Substitutions in a minibinder against a bacterial globin

The target is a bacterial globin: MVDLTEEQVYARVGEEGFARLVRAFYAQVPGDDILGPMYPPADLDGAEIRLRDFLVGRFGGPPRYVEQRGHPRLRMRHMPFAIDQRARDRWMVLMENALDEARLPHDVTALMREFLDGVATFMINRT

The starting binder is: GEFEKERARLVRGAIYLVAFVYVFLGLDSDFFDEENVPEPFRELHDSFIEEADEYLERARESKSIEETRRIIEELNAATKRFLRELADLGEAQ

In silico complex, binder last:
Amino acid sequence: MVDLTEEQVYARVGEEGFARLVRAFYAQVPGDDILGPMYPPADLDGAEIRLRDFLVGRFGGPPRYVEQRGHPRLRMRHMPFAIDQRARDRWMVLMENALDEARLPHDVTALMREFLDGVATFMINRT
Amino acid sequence: GEFEKERARLVRGAIYLVAFVYVFLGLDSDFFDEENVPEPFRELHDSFIEEADEYLERARESKSIEETRRIIEELNAATKRFLRELADLGEAQ
């Protein structure tokens, strides 16, 4: 089959595809016992927009996130949550559920899972 | 030239990986007052940002793709250490 690259995903699913995915992810967050407490209720809409804009730029769309938030000096303002392996694992569970619910083309879903698995391994690895 | 374009592409990829750390962990929220960040987290974050900026600057100035990739691997290692240290601080609370 055609080898889809990460840079081609935005052309395939557009703004609406990413919006569906990220909305499905954040719909789960308020009720989640691990991730829910990590997000101030007032920031949930903002968090959704930031994740959507990040993914859009990461997958070949307009680089809104980087242009608005800047490079590695992200504006961590406050109160880091207890960030541990359970939170990282739960994030992946909720994202897997969101991928299923977003009903993106199968090749897009597979490519995004592969990317997210790679990132999760990067995020969790201890040496 | 082709070298400078490929170098810029690699550096951009590294920037997105570091940015993903903040997006993934929710660390880029504008809601919280910086006065409420516990000192150990602030110190760890400030140290990591300074280190990451230095690696990115070195990568932008590198003179071969092999050198660019090597510097990015060092940045990736530093990013993993930052994540581990964040997790350790969170467990200690």

The structures and binding effects described here, however plausible, are computed rather than measured.

Round 1 changes binder leucine 83 to methionine. In helix 3, the leucine rests against target Phe122 and Met123, and its backbone hydrogen-bonds to Arg88. The result is a large predicted gain, and this design becomes the template, the basis for further substitutions. Met83 keeps both nonpolar partners but loses the Arg88 bond; its flexible side chain may fit them better.

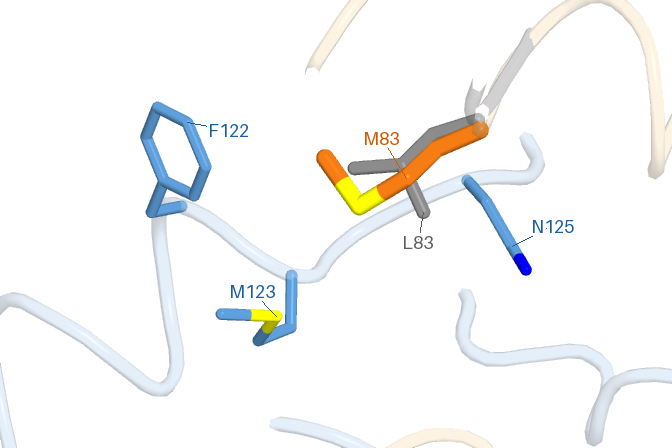
Leucine 83 to methionine near Phe122 and Met123, with the old side chain gray, the new one orange and target residues blue. Throughout, dashed lines are the polar contacts of just the one model drawn; the text follows the consensus of the predictions, so the two can differ.

Round 2 changes phenylalanine 31 to aspartate, replacing a loop ring that lies against target Ala42 and Asp43. The variant is expected to be a much weaker binder. Asp31 forms a salt bridge with target Arg77, and the binder shifts. Lost packing and repulsion from Asp43 are plausible causes.

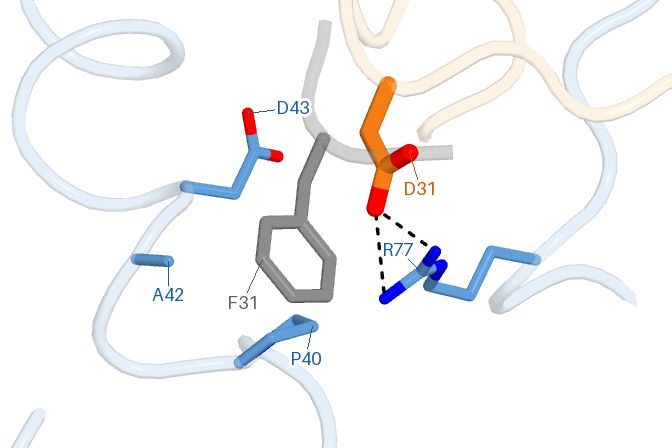
Phenylalanine 31 to aspartate, with target Ala42, Asp43 and Arg77.

In round 3, leucine 17 to arginine alters a helix 1 contact with target Phe122. This is predicted to be strongly deleterious. Arg17 still reaches Phe122, but its charge probably suits this nonpolar patch poorly.

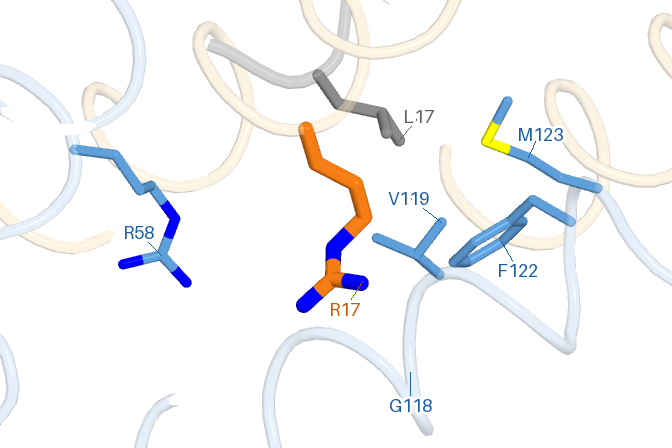
Leucine 17 to arginine, with target Val119, Phe122 and Met123.

Round 4 combines valine 21 to leucine, phenylalanine 24 to tyrosine and phenylalanine 41 to tyrosine. In helix 1, Val21 touches target Met123, while Phe24 meets Ile83, Trp91, Ala120 and Met123. Phe41, in helix 2, covers target Met76, Met79 and Pro80. Together the substitutions give a predicted loss. Positions 21 and 41 keep their partners, but Tyr24 loses Ile83 and Ala120. Its hydroxyl may be hard to bury, though that effect is not isolated.

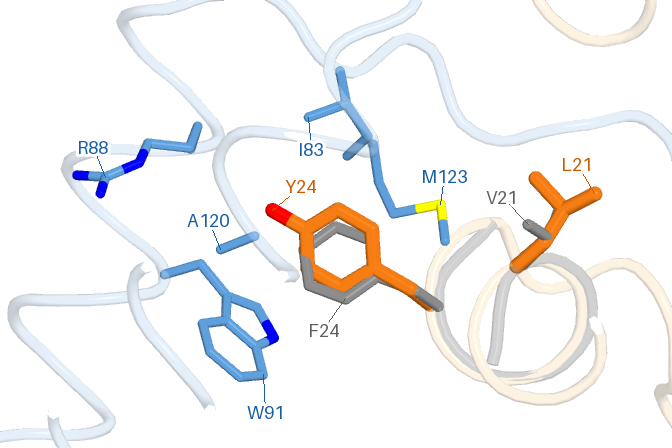
Phenylalanine 24 to tyrosine and valine 21 to leucine, with target Ile83, Trp91 and Met123.

Round 5 changes tyrosine 16 to histidine. This helix 1 tyrosine lies against target Phe54, Gly57, Arg58 and Val66 and hydrogen-bonds to the Gly57 backbone. A weaker binder is expected. His16 retains the other partners but loses Gly57, probably because it is too short.

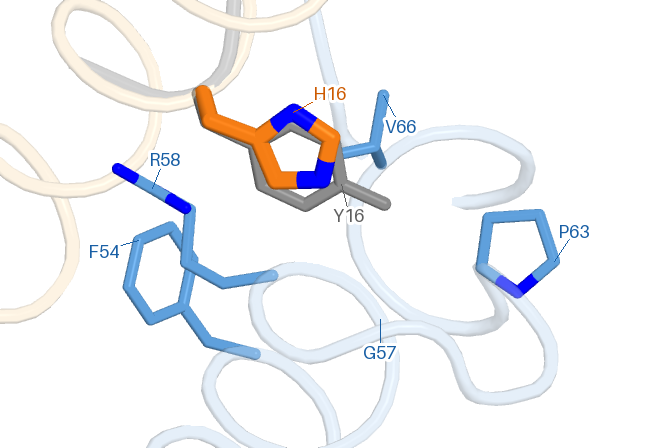
Tyrosine 16 to histidine, with target Phe54, Gly57, Arg58 and Val66.

Round 6 makes glycine 26 to alanine and serine 29 to alanine substitutions in the loop, plus lysine 80 to glutamate in helix 3. Gly26 grazes target His78, Met79 and Phe81, Ser29 hydrogen-bonds to target Asp43, and Lys80 touches target Phe122 and bonds to its backbone. The predicted loss is large. The complex cannot be modelled reliably, so the cause stays open.

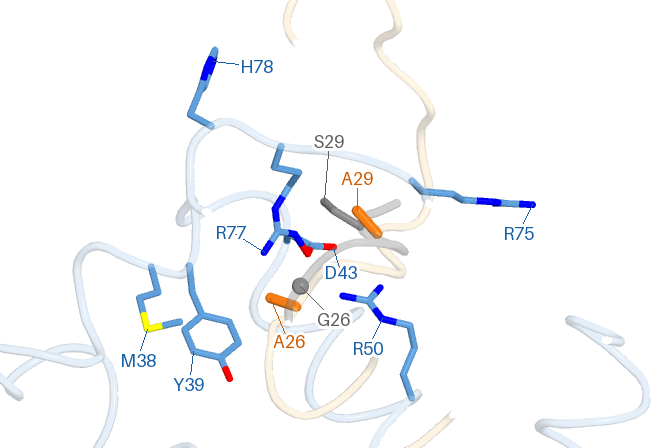
Serine 29 to alanine and glycine 26 to alanine, with target Tyr39, Asp43 and His78.

Round 7 tries leucine 27 to serine. This loop leucine touches target Pro80 and pairs backbone to backbone with Arg77 and His78. The substitution is predicted to be deleterious. Ser27 preserves the backbone bonds but loses Pro80, suggesting that the nonpolar side chain matters too.

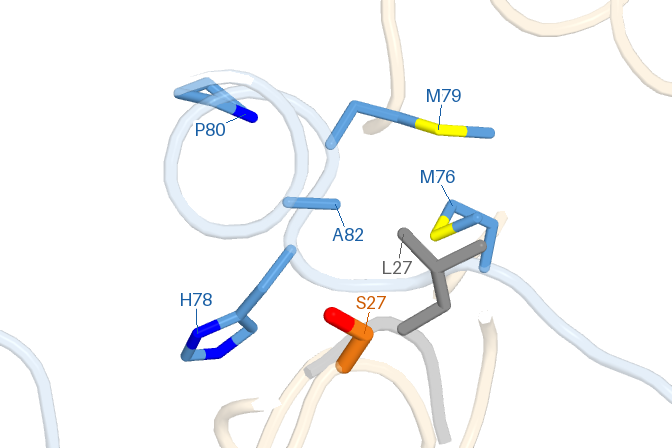
Leucine 27 to serine, with target His78 and Pro80.

Round 8 joins alanine 19 to serine, phenylalanine 20 to tyrosine and lysine 80 to tyrosine. In helix 1, Ala19 faces target Phe54 and Tyr65, and Phe20 sits among Leu51, Phe54, Trp91, Val119 and Met123; binder Lys80 meets Phe122. This design is expected to be a much weaker binder. The binder moves, Ser19 only brushes Phe54, and Tyr80 stays on Phe122. Tyr20 leaves Leu51, Trp91 and Met123 and bonds to target Arg58. The hydroxyls added to helix 1 may disfavor its burial.

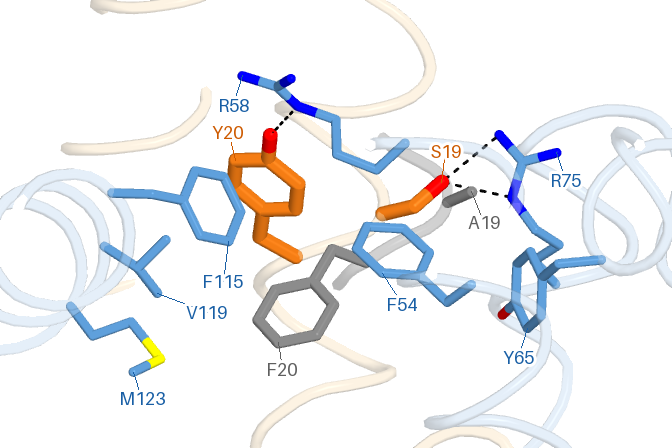
Phenylalanine 20 to tyrosine and alanine 19 to serine, with target Phe54, Arg58 and Val119.

Round 9 changes alanine 87 to arginine, where helix 3 touches target Asn125. A large predicted loss follows. Arg87 meets target Ile83 instead, and little else changes, so the contacts do not explain the result.

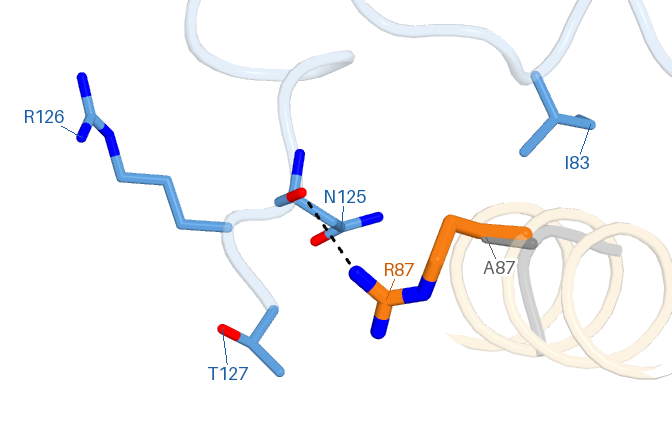
Alanine 87 to arginine, with target Ile83, Asn125 and Arg126.

In round 10, phenylalanine 32 to leucine replaces a loop ring resting on target Pro40 and His78. It is predicted to be strongly deleterious. Leu32 only skims target Arg77 and His78, so the ring's reach and flat face appear important.

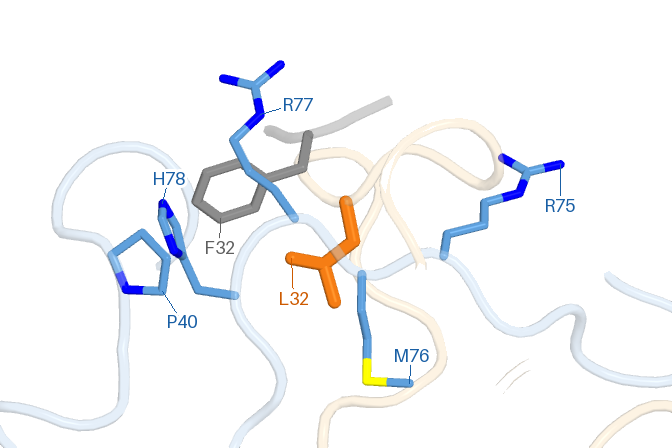
Phenylalanine 32 to leucine, with target Pro40, Arg77 and His78.

Round 11 combines tyrosine 22 to phenylalanine, aspartate 30 to glutamate and phenylalanine 32 to leucine. Tyr22, in helix 1, touches target Leu74 and Arg75. In the loop, Asp30 pairs with target Arg50, Arg69 and Arg77 close to the like-charged Asp43, and Phe32 meets Pro40 and His78. The outcome is a large predicted loss. The binder shifts, Phe22 moves to target Pro72, Glu30 keeps only Arg69, and Leu32 has no lasting partner. Given round 10, Leu32 alone could account for this.

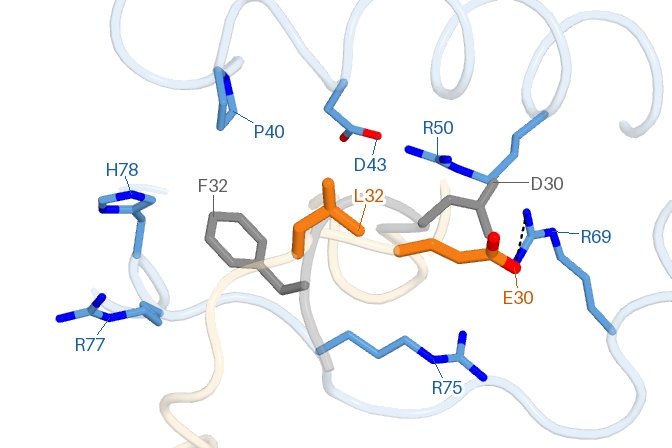
Aspartate 30 to glutamate and phenylalanine 32 to leucine, with target Pro40, Arg50 and Arg69.

Round 12 changes aspartate 28 to tryptophan. This loop aspartate forms a salt bridge with target Arg69 and hydrogen bonds with Tyr65 and, through its backbone, Arg50. A much weaker binder is expected. The binder is displaced, and Trp28 merely grazes target Met38, Asp43 and Arg50. A bulky neutral ring probably cannot serve this polar network.

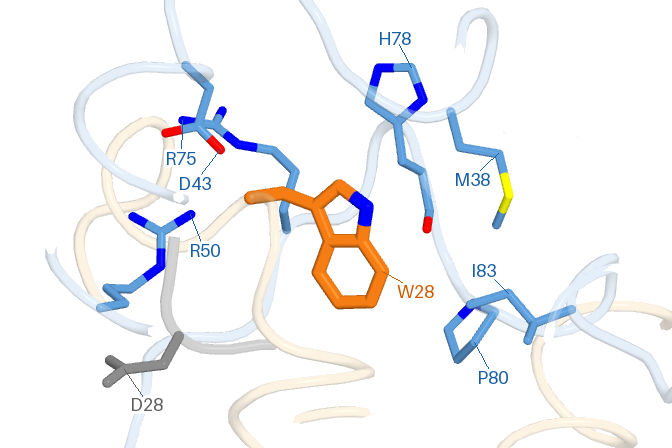
Aspartate 28 to tryptophan, with target Met38, Asp43 and Arg50.

Round 13 combines glycine 26 to asparagine, aspartate 30 to glutamate and alanine 52 to arginine. Gly26 makes only glancing contacts, Asp30 pairs with target arginines near Asp43, and Ala52, in helix 2, scarcely reaches target His71. The set is predicted to be beneficial and becomes the template. Asn26 touches target Tyr39 and hydrogen-bonds to Arg50. Glu30 bridges target Arg50 and Arg69 without crowding Asp43, and Arg52 bonds to His71 and rests on Pro72. Longer polar side chains seem to reach useful partners, but none can be credited alone.

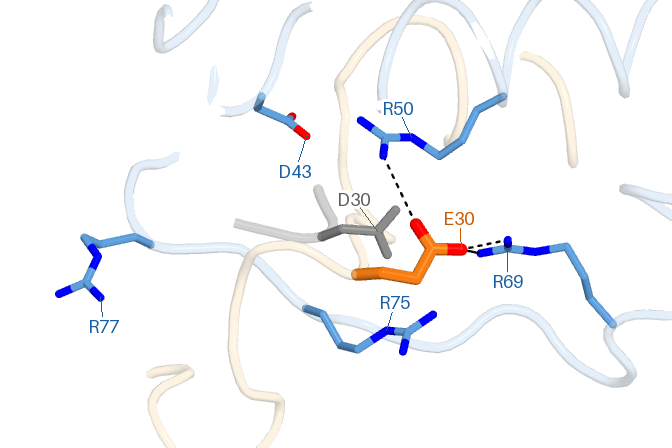
Aspartate 30 to glutamate, with target Asp43, Arg50 and Arg69.

Round 14 changes glutamate 30 to phenylalanine, arginine 52 to serine and methionine 83 to leucine. In the template, Glu30 engages target Arg50 and Arg69, Arg52 meets His71 and Pro72, and Met83 touches Phe122, Met123 and Asn125. This brings a predicted loss. Phe30 trades salt bridges for packing on target Arg77, Met79 and Phe81, Ser52 finds no stable partner, and Leu83 stops packing against Asn125 while keeping its backbone bond. Lost polar contacts may contribute, as may reversing round 1.

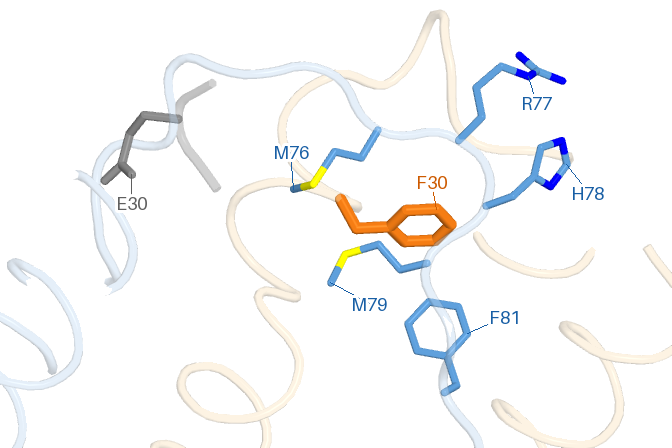
Glutamate 30 to phenylalanine, with target Arg77, Met79 and Phe81.

Round 15 tries valine 23 to phenylalanine, where helix 1 nestles against target Leu51, Phe54 and Tyr65. The substitution is predicted to be strongly deleterious. Phe23 retains only Leu51, and binder Asn26 loses its bond to Arg50. The ring is probably too large for this space.

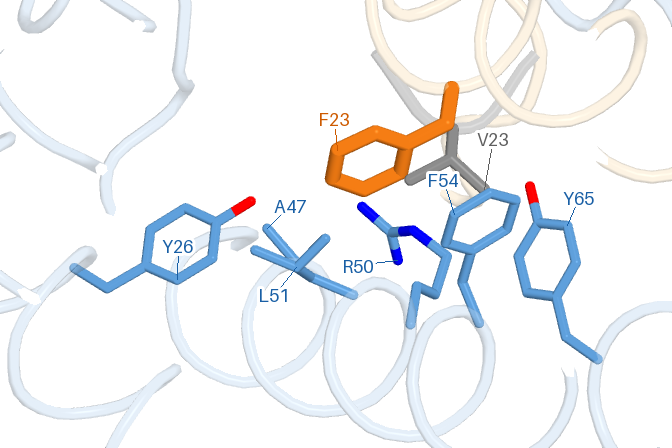
Valine 23 to phenylalanine, with target Leu51, Phe54 and Tyr65.

In round 16, valine 37 to asparagine alters a loop contact with target Leu74 and Arg75. It is predicted to be about neutral, and the template stands. Asn37 keeps Arg75 and exchanges Leu74 for Met76, bonding to its backbone, apparently an even trade.

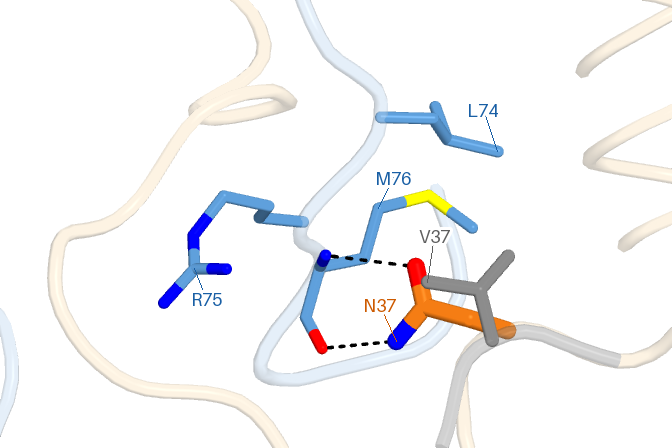
Valine 37 to asparagine, with target Leu74, Arg75 and Met76.

Round 17 joins tyrosine 16 to phenylalanine, alanine 19 to leucine and aspartate 28 to asparagine. Tyr16 bonds to target Gly57, Ala19 faces Phe54 and Tyr65, and Asp28 now pairs with Arg69 and Arg75. The variant is expected to be a much weaker binder. No dependable arrangement emerges, so the missing hydroxyl, added bulk and lost charge all remain possible causes.

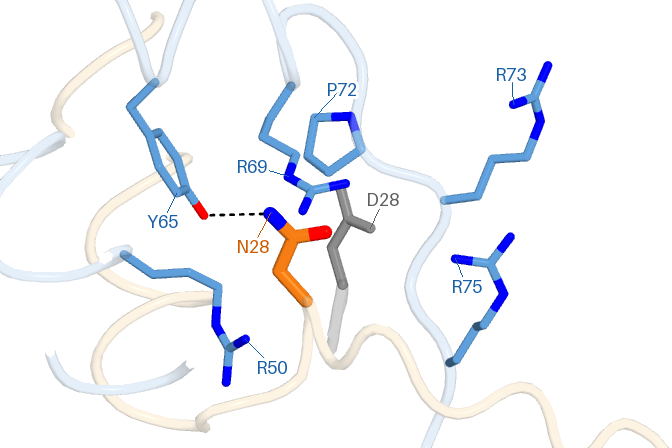
Aspartate 28 to asparagine, with target Arg69, Arg73 and Arg75.

The best design comes from round 13, carries Asn26, Glu30, Arg52 and Met83, and is expected to be a much stronger binder than the start: GEFEKERARLVRGAIYLVAFVYVFLNLDSEFFDEENVPEPFRELHDSFIEERDEYLERARESKSIEETRRIIEELNAATKRFMRELADLGEAQ

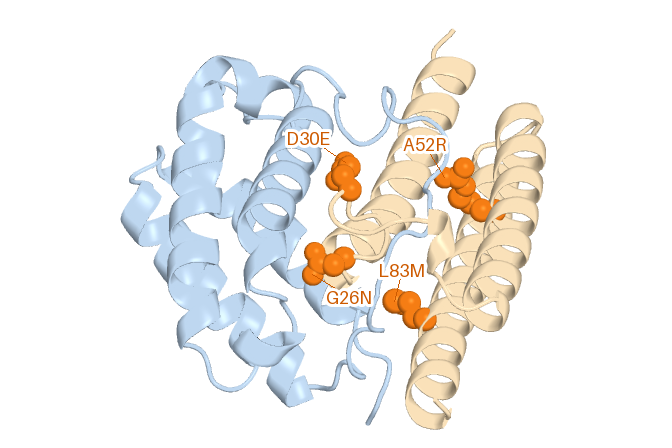
The final complex, with the target pale blue, the binder pale orange and substituted side chains as orange spheres.

Against this globin, the predictions favor a closely fitted nonpolar face on binder helix 1. Phe20 and Phe24 meet target Trp91 and Met123, Leu17 covers target Phe122, the small Ala19 and Val23 face target Phe54 and Tyr65, and Tyr16 reaches the target backbone at Gly57. In helix 3, methionine at 83 gives the only predicted gain traced to a single substitution.

In the binder loop, the predictions favor acids at 28 and 30 facing the target's arginines, leucine at 27 and aromatic rings at 31 and 32. Asn26, Glu30 and helix 2 Arg52 are supported as a set, while position 37 accepts valine or asparagine. The predictions argue against arginine at 17 or 87, bulky rings at 23 or 28, smaller side chains at 16, 27, 31 or 32 and, less certainly, added hydroxyls on the nonpolar face of helix 1.